Interviewer: The target is a DUF4258 domain-containing protein from Thermoproteaceae: MCELTFHAEQRLRLRIYELKSSGVCIDDFEQEIIKAIEHACNGEYVNARNNQRILCMPINKCSNVMVIIIYTPIKYNGKKIKIITVIPTTKDKTIKRYCNYYKS

The starting antibody Fv, with heavy (HC) and light (LC) chains each numbered sequentially, is: VH: QVQLQQPGAELVKPGASVKMSCKASGYTFTEYYITWVKQRPGQGLEWIGDIYPEDGDTNYNEKFKSKATLTVDTSSSTAYMQLRSLTSEDSAVYYCARIAIGFFNPGDHFAYWGQGTSVTVSS VL: DIVLTQSPVSLAVSLGQRATISCRASESLYLLFFDDLYWYQQKPGQAPKLLIYRASKLASGIPARFSGSGSRTDFTLTIHPVEADDVATYYCQQSIGLPETFGGGTKLEIK

Modelled complex:
């Protein structure tokens, strides 16, 4: 699996903690977040801007959550994909901002 | 090697401000949070806040939000903490630390601490 | 704020014996893959030193006689066998929520 920045990892865990605290069900996030990160690490995306790729993957288990992953692509000479941020969210405005271009 | 260098001591008067430094070396300064911790003499540890040097993003303990200001100078790889309106309650050792423990990052799983700055507030 | 309660406040243990230090959290520290619970050792005049991360993982360079166990709200640091160099104060710390918080500390002495 490719790398997250420490900033991305800290933000991810805090966002999930905040979702749980607000009553969002997170029971299957362990498996679903790993799956989403693996798809991004394989170069999958639904949108791109400014040399970054954006992957959006829904989690539709106990709650409807969109996992939005922003990462840099592999560069010449084998530089690893680096995950810049992972945004698990239920907010429609955020989902539309990042995902609407290919989802709709 | 990763090092965080802090001045050893600061003697200041009540009501004044102090700005202390934490100079980092041996790693890419912008990629890791710098955490600040307070320890009063003979007492436990209190988390003040942290800062991400790349973009200056901060998190503060609400208890310290009106007392402390965290900044960085990326050109010199130095983090700063300013304490204002000093009282005797602010007499403590203040540590900076680079804490980098993640699940998805294969990098260094250490906490690196400065040796602390002893602040004494006296008349 | 998440409160971490350590017990005992102090203990005295004979060389070669087992020391057991408890940390209880006011809410679960488990999120996804691990518990965000850390153990630090601090000797007088020194910065804290990381011993255990993610409740049970031994930090690099730390002797195997240190171990961490527990999950969710109940955590234990075990030192076995206790050596003279282990005289220090031990703190647990959480980073699951903000503000991050520390336990009150446990002072270990040699009996």
């Amino acid at each position: 699996m490719c790398e997250l920045t420490f900033h991305a990892e800290q933000r991810l865990r805090l966002r999930i903690y905040e979702l749980k605290s607000s009553g969002v069900c997170i029971d299957d996030f362990e498996q679903e977040i790993i799956k989403a990160i693996e798809h991004a690490c394989n170069g999958e995306y639904v949108n791109a801007r400014n040399n970054q790729r954006i992957l959006c993957m829904p989690i539709n288990k106990c709650s409807n959550v969109m996992v939005i992953i922003i990462y840099t692509p592999i560069k010449y000479n084998g530089k690893k994909i680096k995950i810049i941020t992972v945004i698990p969210t239920t907010k429609d405005k955020t989902i539309k901002r990042y995902c609407n271009y290919y989802k709709s | 090697q990763v090092q965080l260098q802090q001045p050893g001591a600061e003697l200041v008067k009540p009501g004044a401000s102090v700005k202390m430094s934490c100079k980092a070396s041996g790693y890419t300064f912008t990629e890791y949070y710098i955490t600040w911790v307070k320890q009063r003499p003979g007492q436990g540890l209190e988390w003040i806040g942290d800062i991400y040097p790349e973009d200056g993003d901060t998190n503060y303990n609400e208890k310290f939000k009106s007392k402390a200001t965290l900044t960085v100078d990326t050109s010199s790889s130095t983090a700063y903490m300013q304490l204002r309106s000093l009282t005797s309650e602010d007499s403590a050792v203040y540590y900076c630390a680079r804490i980098a423990i993640g699940f998805f990052n294969p990098g260094d799983h250490f906490a690196y601490w400065g040796q602390g700055t002893s602040v004494t507030v006296s008349s | 704020d998440i409160v971490l309660t350590q017990s005992p406040v102090s203990l005295a243990v004979s060389l070669g014996q087992r020391a057991t230090i408890s940390c209880r959290a006011s809410e679960s520290l488990y999120l996804l893959f691990f518990d965000d619970l850390y153990w630090y050792q601090q000797k007088p005049g020194q910065a804290p030193k990381l011993l255990i991360y993610r409740a049970s993982k031994l930090a690099s360079g730390i002797p195997a006689r240190f171990s961490g166990s527990g999950s969710r709200t109940d955590f234990t640091l075990t030192i076995h066998p206790v050596e003279a160099d282990d005289v220090a104060t031990y703190y647990c710390q959480q980073s699951i929520g903000l503000p991050e918080t520390f336990g009150g500390g446990t002072k270990l002495e040699i009996k």

Designer: Every structure and outcome here is a computed prediction, with no binding measurements behind it.

Interviewer: LC Tyr30, in CDR-L1, hydrogen-bonds to the target's Glu30. Is the Tyr30Arg variant worth pursuing for binding?

Designer: Not for binding, which is predicted to stay about the same. The arginine gives up that bond and makes a backbone hydrogen bond with the target's Lys20, perhaps an even trade. The starting design stays.

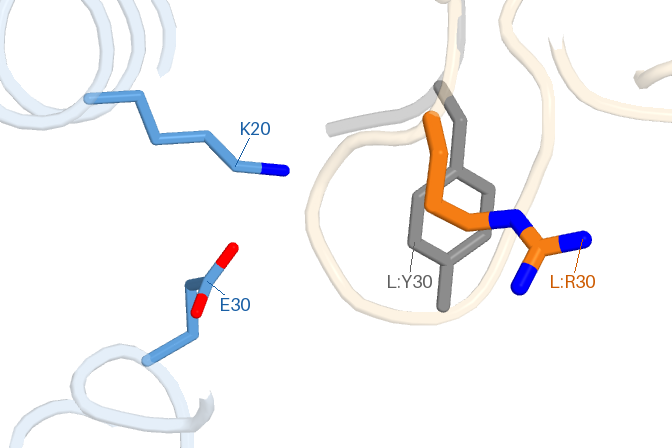
LC Tyr30Arg beside the target's Lys20 and Glu30, with the old side chain gray, the new one orange and target residues blue. Each close-up shows one of several predicted models, with close polar atoms joined by dashes; only those that persist from model to model count as bonds in the text.

Interviewer: HC Phe104, in CDR-H3, packs against the target's Met1, Leu4, Glu9 and Ile37, with a backbone hydrogen bond to Glu9. How would binding shift with Phe104Arg?

Designer: It would likely weaken sharply, and the model finds no reliable pose. This largely greasy patch probably suits a phenyl ring much better than a charged group that needs water.

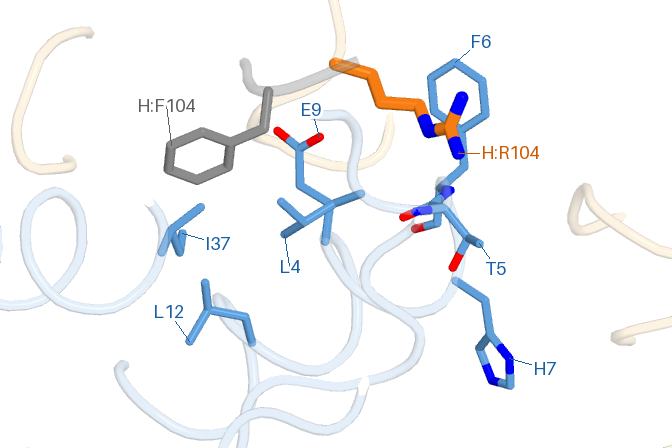
HC Phe104Arg, overlaid on the earlier pose, near the target's Leu4, Glu9 and Ile37.

Interviewer: Take HC Glu31Asp, HC Tyr32Val and LC Phe33Arg together. Glu31 has no steady contact, Tyr32 rests on the target's Phe6, and Phe33 on its Glu30 and Ile34. Does this weaken or strengthen the association?

Designer: It weakens it greatly in the prediction, leaving the placement uncertain. Losing aromatic packing on both chains could explain that, though no single change can be blamed.

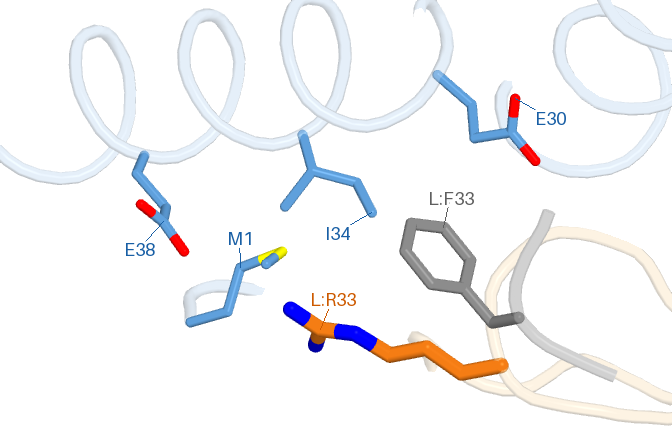
LC Phe33Arg with the target's Met1, Glu30, Ile34 and Glu38.

Interviewer: HC Phe103 has a backbone hydrogen bond to the target's Glu9, HC Pro106 touches its Glu3, and LC Tyr30 still bonds to its Glu30. Is a variant with Phe103Asn, Pro106Gln and Tyr30His worth pursuing?

Designer: No, predicted binding is far worse, with no dependable pose. LC position 30 has already tolerated arginine, so I suspect the CDR-H3 changes. Proline restricts the backbone, and removing it may loosen the loop.

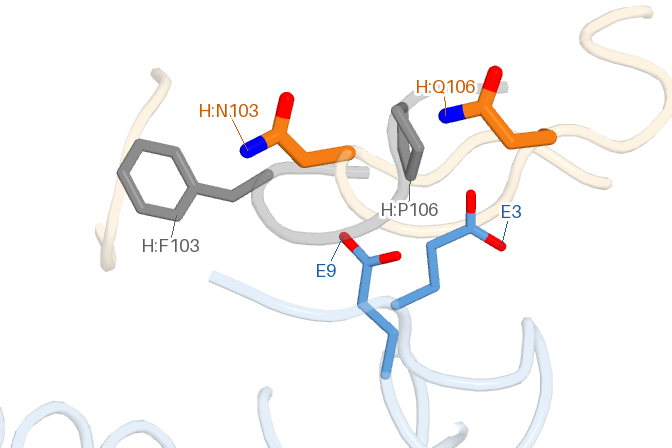
HC Phe103Asn and HC Pro106Gln near the target's Glu3 and Glu9.

Interviewer: LC Leu32 sits against the target's Ile16, Phe29 and Glu30. What would Leu32Tyr do to binding?

Designer: It would probably weaken it badly; the complex no longer settles into a clear arrangement. Leucine seems to fit a snug spot between helices, where a longer, rigid ring with a hydroxyl may lack room.

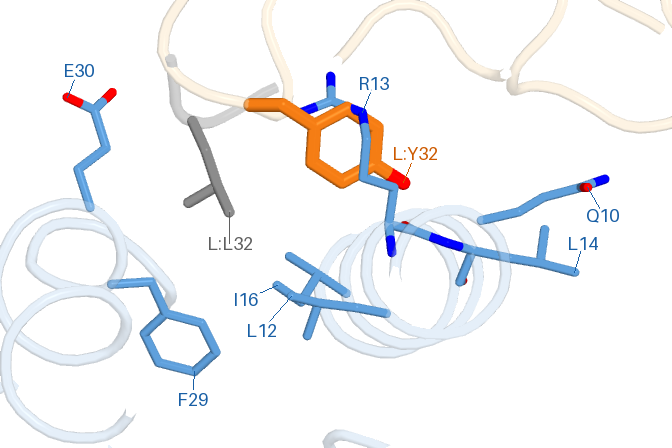
LC Leu32Tyr, overlaid on the earlier pose, among the target's Arg13, Ile16, Phe29 and Glu30.

Interviewer: Next come HC Tyr32Met, HC Asp108Leu and LC Leu31Trp. Tyr32 packs on the target's Phe6, which Asp108 only grazes. Leu31 lies against its Arg13, Ile16 and Tyr17, with a backbone hydrogen bond to Arg13. Is the association weaker or stronger?

Designer: Much weaker, the model predicts, and it offers no trustworthy pose. Tryptophan may crowd the helix, or Phe6 may miss its aromatic partner.

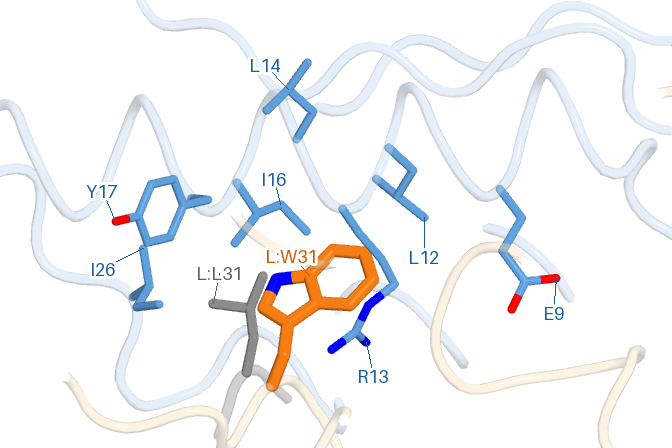
LC Leu31Trp, overlaid on the earlier pose, beside the target's Arg13, Ile16 and Tyr17.

Interviewer: HC Ala100 also packs against the target's Phe6. Is Ala100Ser worth pursuing?

Designer: Not for affinity, which is predicted to be essentially unchanged. Serine only brushes Phe6, while HC Asn105 gains a backbone hydrogen bond with the target's Glu9. The methyl contact seems to matter little, and the starting design remains the best so far.

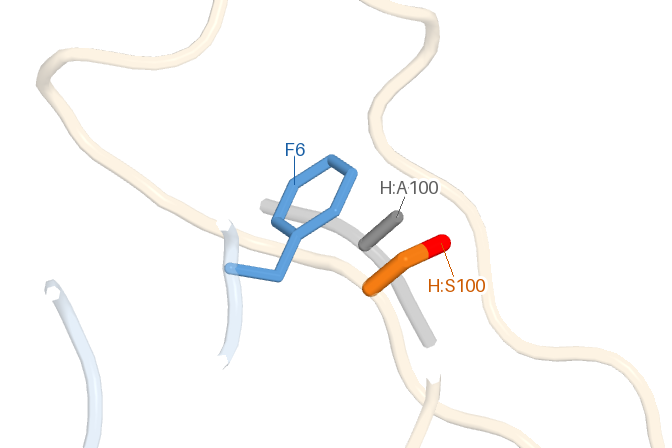
HC Ala100Ser next to the target's Phe6.

Interviewer: HC Tyr33 packs on the target's His7 and Gln10. HC Asn105 touches its Phe6 and hydrogen-bonds to its Leu4 backbone, and LC Ile96 touches its Tyr17. How would binding shift with Tyr33Phe, Asn105Arg and Ile96Val?

Designer: It would probably strengthen, making this the best design so far. HC Phe33 keeps the old contacts and adds Phe6. Arg105 stays on Phe6 and trades the Leu4 bond for a backbone hydrogen bond with Glu9, while Val96 still meets Tyr17. HC Asp50 and Asp57 also gain hydrogen bonds to the target's Gln10 and His7, respectively. A closer fit along this helix may be responsible, but the credit belongs to the set.

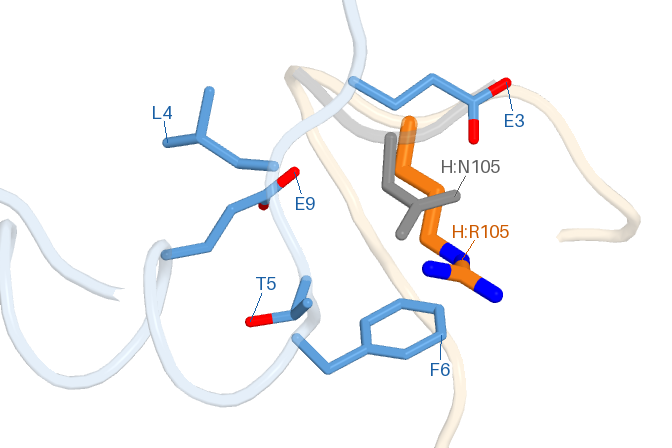
HC Asn105Arg with the target's Leu4, Phe6 and Glu9.

Interviewer: In that design, LC Leu32 packs on the target's Ile16, Phe29 and Glu30 and has a backbone hydrogen bond to its Arg13. Does Leu32Arg weaken or strengthen the association?

Designer: It is predicted to weaken it severely, with no convincing pose. Glu30 might offer a salt bridge, but Ile16 and Phe29 are poor neighbors for a charge. Together with the tyrosine result, this suggests a need for a compact, nonpolar side chain.

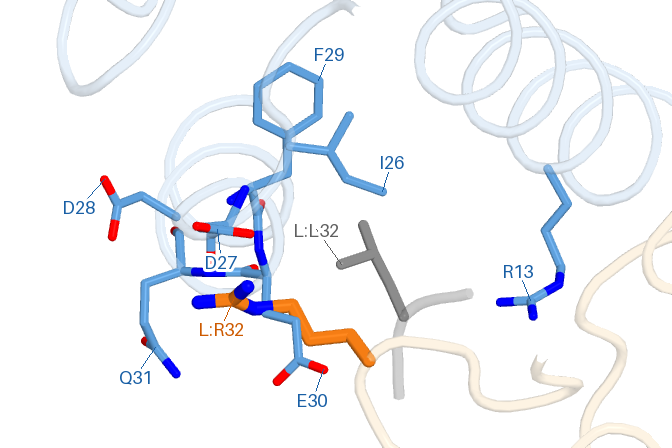
LC Leu32Arg, overlaid on the earlier pose, near the target's Arg13, Phe29 and Glu30.

Interviewer: HC His109, in CDR-H3, has no steady contact with the target. Is His109Gln worth pursuing?

Designer: Yes, it is predicted to bind better and becomes the best design so far. Glutamine makes no steady contact either, and HC Ala100's packing on the target's Phe6 and HC Arg105's bond to its Glu9 both disappear. The contacts don't explain the gain; an effect on loop shape is only a guess.

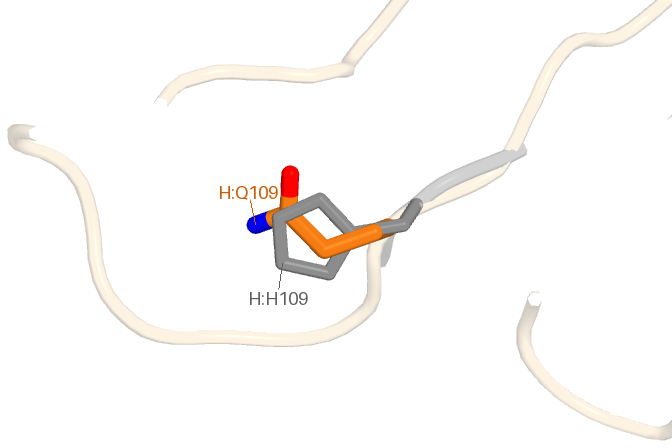
HC His109Gln, with no target residue close enough to draw.

Interviewer: HC Arg105 now touches the target's Phe6 and hydrogen-bonds to its Tyr76 and Leu4 backbone. LC Leu31 lies along its Arg13, Ile16 and Tyr17, and LC Phe34 packs on Arg13. What would Arg105Gly, Leu31Ile and Phe34Arg do?

Designer: Binding would likely weaken a great deal. Ile31 preserves the packing, though not leucine's backbone bond to Arg13, while Gly105 and Arg34 have no steady contacts. Glycine may leave CDR-H3 too flexible, and the target's Arg13 may repel another arginine.

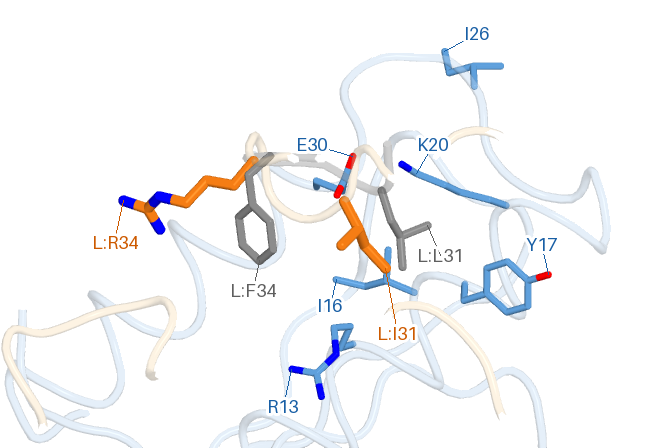
LC Leu31Ile and LC Phe34Arg near the target's Arg13, Ile16 and Tyr17.

Interviewer: Consider HC Phe103His, LC Leu31Phe and LC Phe34Leu. Phe103 has its backbone bond to the target's Glu9, while Leu31 and Phe34 both meet its Arg13, with Leu31 also on Ile16 and Tyr17. Do they weaken or strengthen the association?

Designer: They weaken it drastically in the model, which cannot place the antibody with confidence. The LC changes keep both positions hydrophobic, so shape may matter as well, though the HC change could be responsible.

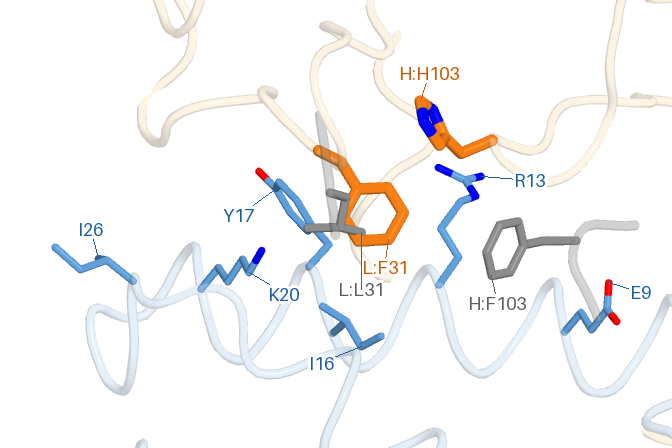
LC Leu31Phe and HC Phe103His with the target's Glu9, Arg13, Ile16 and Tyr17.

Interviewer: HC Phe33 packs on the target's Phe6, His7 and Gln10, while HC Phe110 and LC Glu100 have no steady contacts. Is a variant with Phe33Asp, Phe110Asp and Glu100Tyr worth pursuing?

Designer: Yes, predicted binding improves, and it is now the best design so far. Asp33 touches His7 and hydrogen-bonds to it, although HC Asp57 loses its hold on that residue. Tyr100, in CDR-L3, hydrogen-bonds to the target's Gln10 and packs on its Leu14, while Asp110 makes no steady contact. Tyrosine's hydroxyl and ring plausibly suit those neighboring polar and greasy residues, but no change is tested alone.

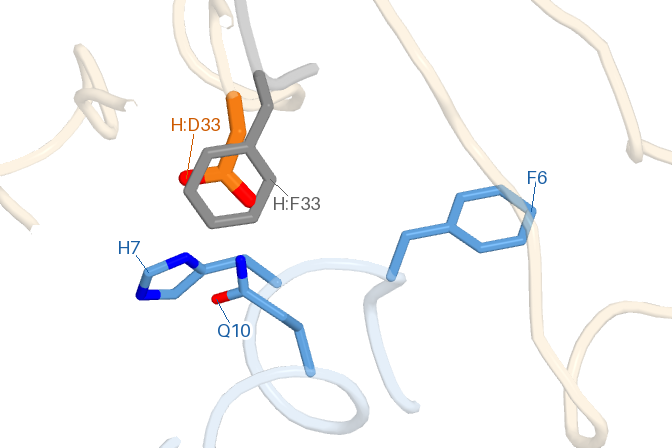
HC Phe33Asp beside the target's Phe6, His7 and Gln10.

Interviewer: HC Asn59 hydrogen-bonds to the target's Arg11, LC Leu31 packs on its Arg13, Ile16 and Tyr17, and LC Tyr100 spans its Gln10 and Leu14. How would binding respond to Asn59Thr, Leu31Arg and Tyr100Trp?

Designer: It would likely weaken. Thr59 keeps the Arg11 bond, but Arg31 exchanges its packing for a backbone hydrogen bond with Arg13. Trp100 merely touches Gln10, losing both the hydrogen bond and Leu14. The lost hydrophobic packing is a plausible cause.

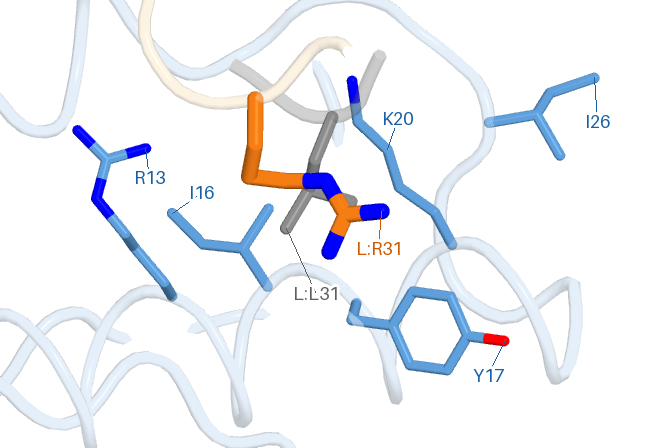
LC Leu31Arg near the target's Arg13, Ile16 and Tyr17.

Interviewer: HC Asp33 bonds to the target's His7, HC Phe104 covers its Met1, Leu4, Glu9 and Ile37, and LC Glu27 touches and bonds to its Tyr17. Do Asp33Gln, Phe104His and Glu27Phe weaken or strengthen the association?

Designer: They are predicted to weaken it greatly. Gln33 hydrogen-bonds to the target's His7 and Gln10, and Phe27 packs on its Tyr17, Lys20 and Ser21, but His104 has no steady contact. Given the earlier arginine result, I suspect that added contacts elsewhere cannot make up for a polar residue at HC 104.

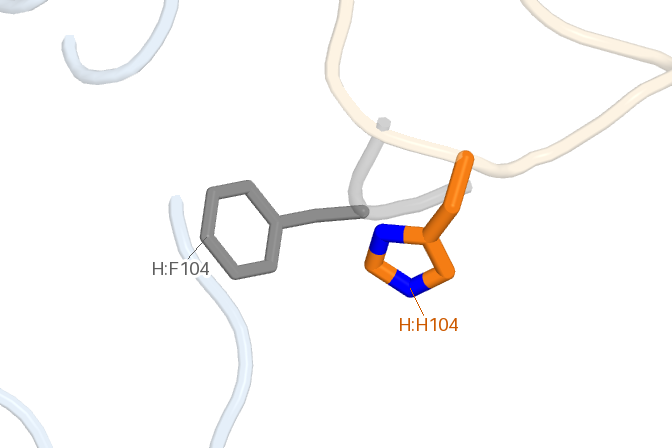
HC Phe104His, with the earlier binder overlaid on the new pose and no target residue close enough to draw.

Interviewer: HC Thr58 grazes the target's Arg11, HC Ala100 is back against its Phe6, and LC Leu31 rests on its Arg13, Ile16 and Tyr17. Is Thr58Tyr with Ala100Pro and Leu31Ile worth pursuing?

Designer: No, it is expected to bind far worse. Tyr58 still only skims Arg11, and Pro100 loses Phe6. Ile31 keeps the packing, adding the target's Lys20 and a backbone bond to Arg13. Since serine is tolerated at HC 100, proline may be distorting the loop. Isoleucine isn't cleared, though: both variants containing it also lose LC Tyr30's bond to the target's Glu30.

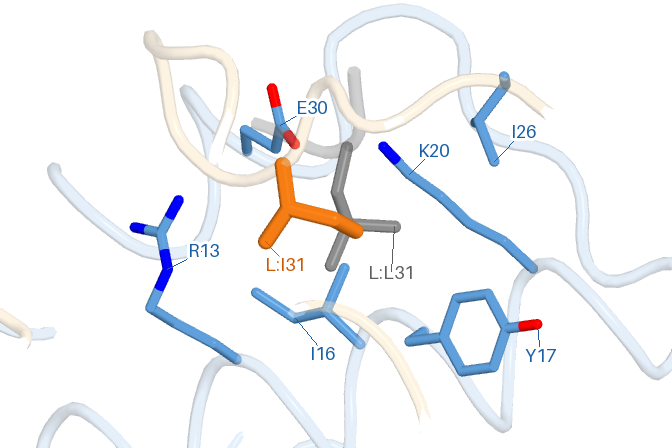
LC Leu31Ile with the target's Arg13, Ile16, Tyr17 and Lys20.

Interviewer: HC Tyr52, in CDR-H2, packs on the target's His7, LC Leu58 has no steady contact, and LC Tyr100 meets the target's Gln10 and Leu14. How would binding shift with Tyr52Ile, Leu58Arg and Tyr100Leu?

Designer: It would probably weaken by a wide margin. Ile52 still touches His7, but neither Arg58 nor Leu100 holds a contact, and HC Tyr32 slips off the target's Phe6. Like the tryptophan variant, this suggests that tyrosine's reach and hydroxyl matter at LC 100, although the accompanying changes leave doubt.

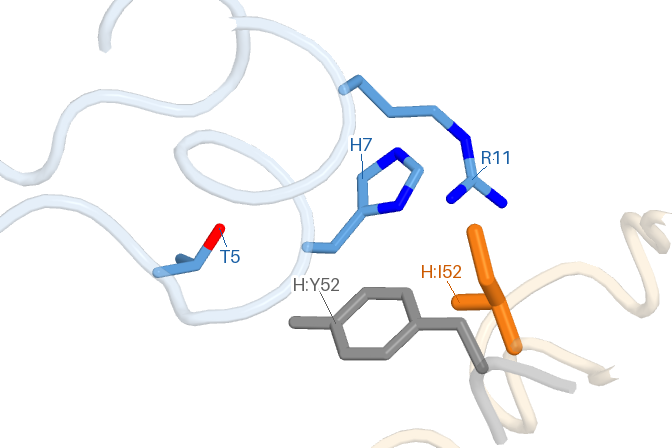
HC Tyr52Ile beside the target's Thr5, His7 and Arg11.

Interviewer: Which design comes out best overall?

Designer: The one carrying HC Tyr33Asp, Asn105Arg, His109Gln and Phe110Asp, with LC Ile96Val and Glu100Tyr. It is predicted to bind far better than the start, with a confidently modelled interface: VH: QVQLQQPGAELVKPGASVKMSCKASGYTFTEYDITWVKQRPGQGLEWIGDIYPEDGDTNYNEKFKSKATLTVDTSSSTAYMQLRSLTSEDSAVYYCARIAIGFFRPGDQDAYWGQGTSVTVSS VL: DIVLTQSPVSLAVSLGQRATISCRASESLYLLFFDDLYWYQQKPGQAPKLLIYRASKLASGIPARFSGSGSRTDFTLTIHPVEADDVATYYCQQSVGLPYTFGGGTKLEIK

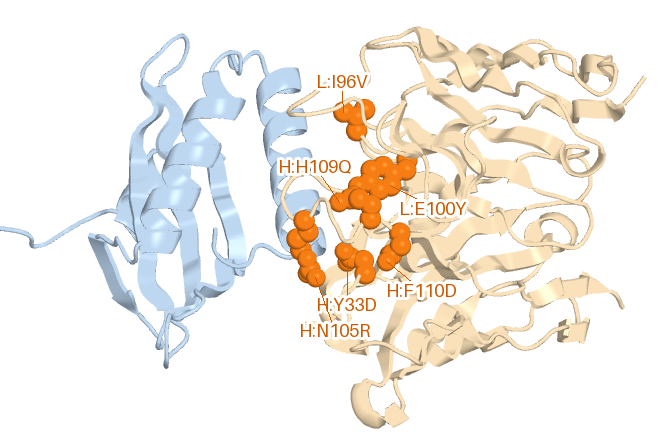
The final complex, with the target pale blue, the binder pale orange and side chains that differ from the start as orange spheres.

Interviewer: What does this target want from a binder?

Designer: The predictions most clearly favor HC Phe104 against the target's Met1, Leu4 and Ile37, and LC Leu32 against its Ile16 and Phe29. Evidence from combined changes also supports keeping LC Leu31, Phe33 and Phe34 on the neighboring helical surface, and HC Tyr32 and Arg105 on the target's Phe6.

The target's polar residues appear to suit matching partners: HC Asp33 for His7, HC Asp50 for Gln10, HC Asp57 and Asn59 for Arg11, and LC Asp36 for Arg13. LC Tyr100 offers both a hydrogen bond to Gln10 and packing on Leu14. HC Gln109 is favored without any steady contact, while LC 30 tolerates arginine and HC 100 serine.

The predictions argue against charged or polar residues at HC 104, larger or charged ones at LC 32 and, less certainly, bulky or charged ones at LC 31 and new glycines or prolines in CDR-H3.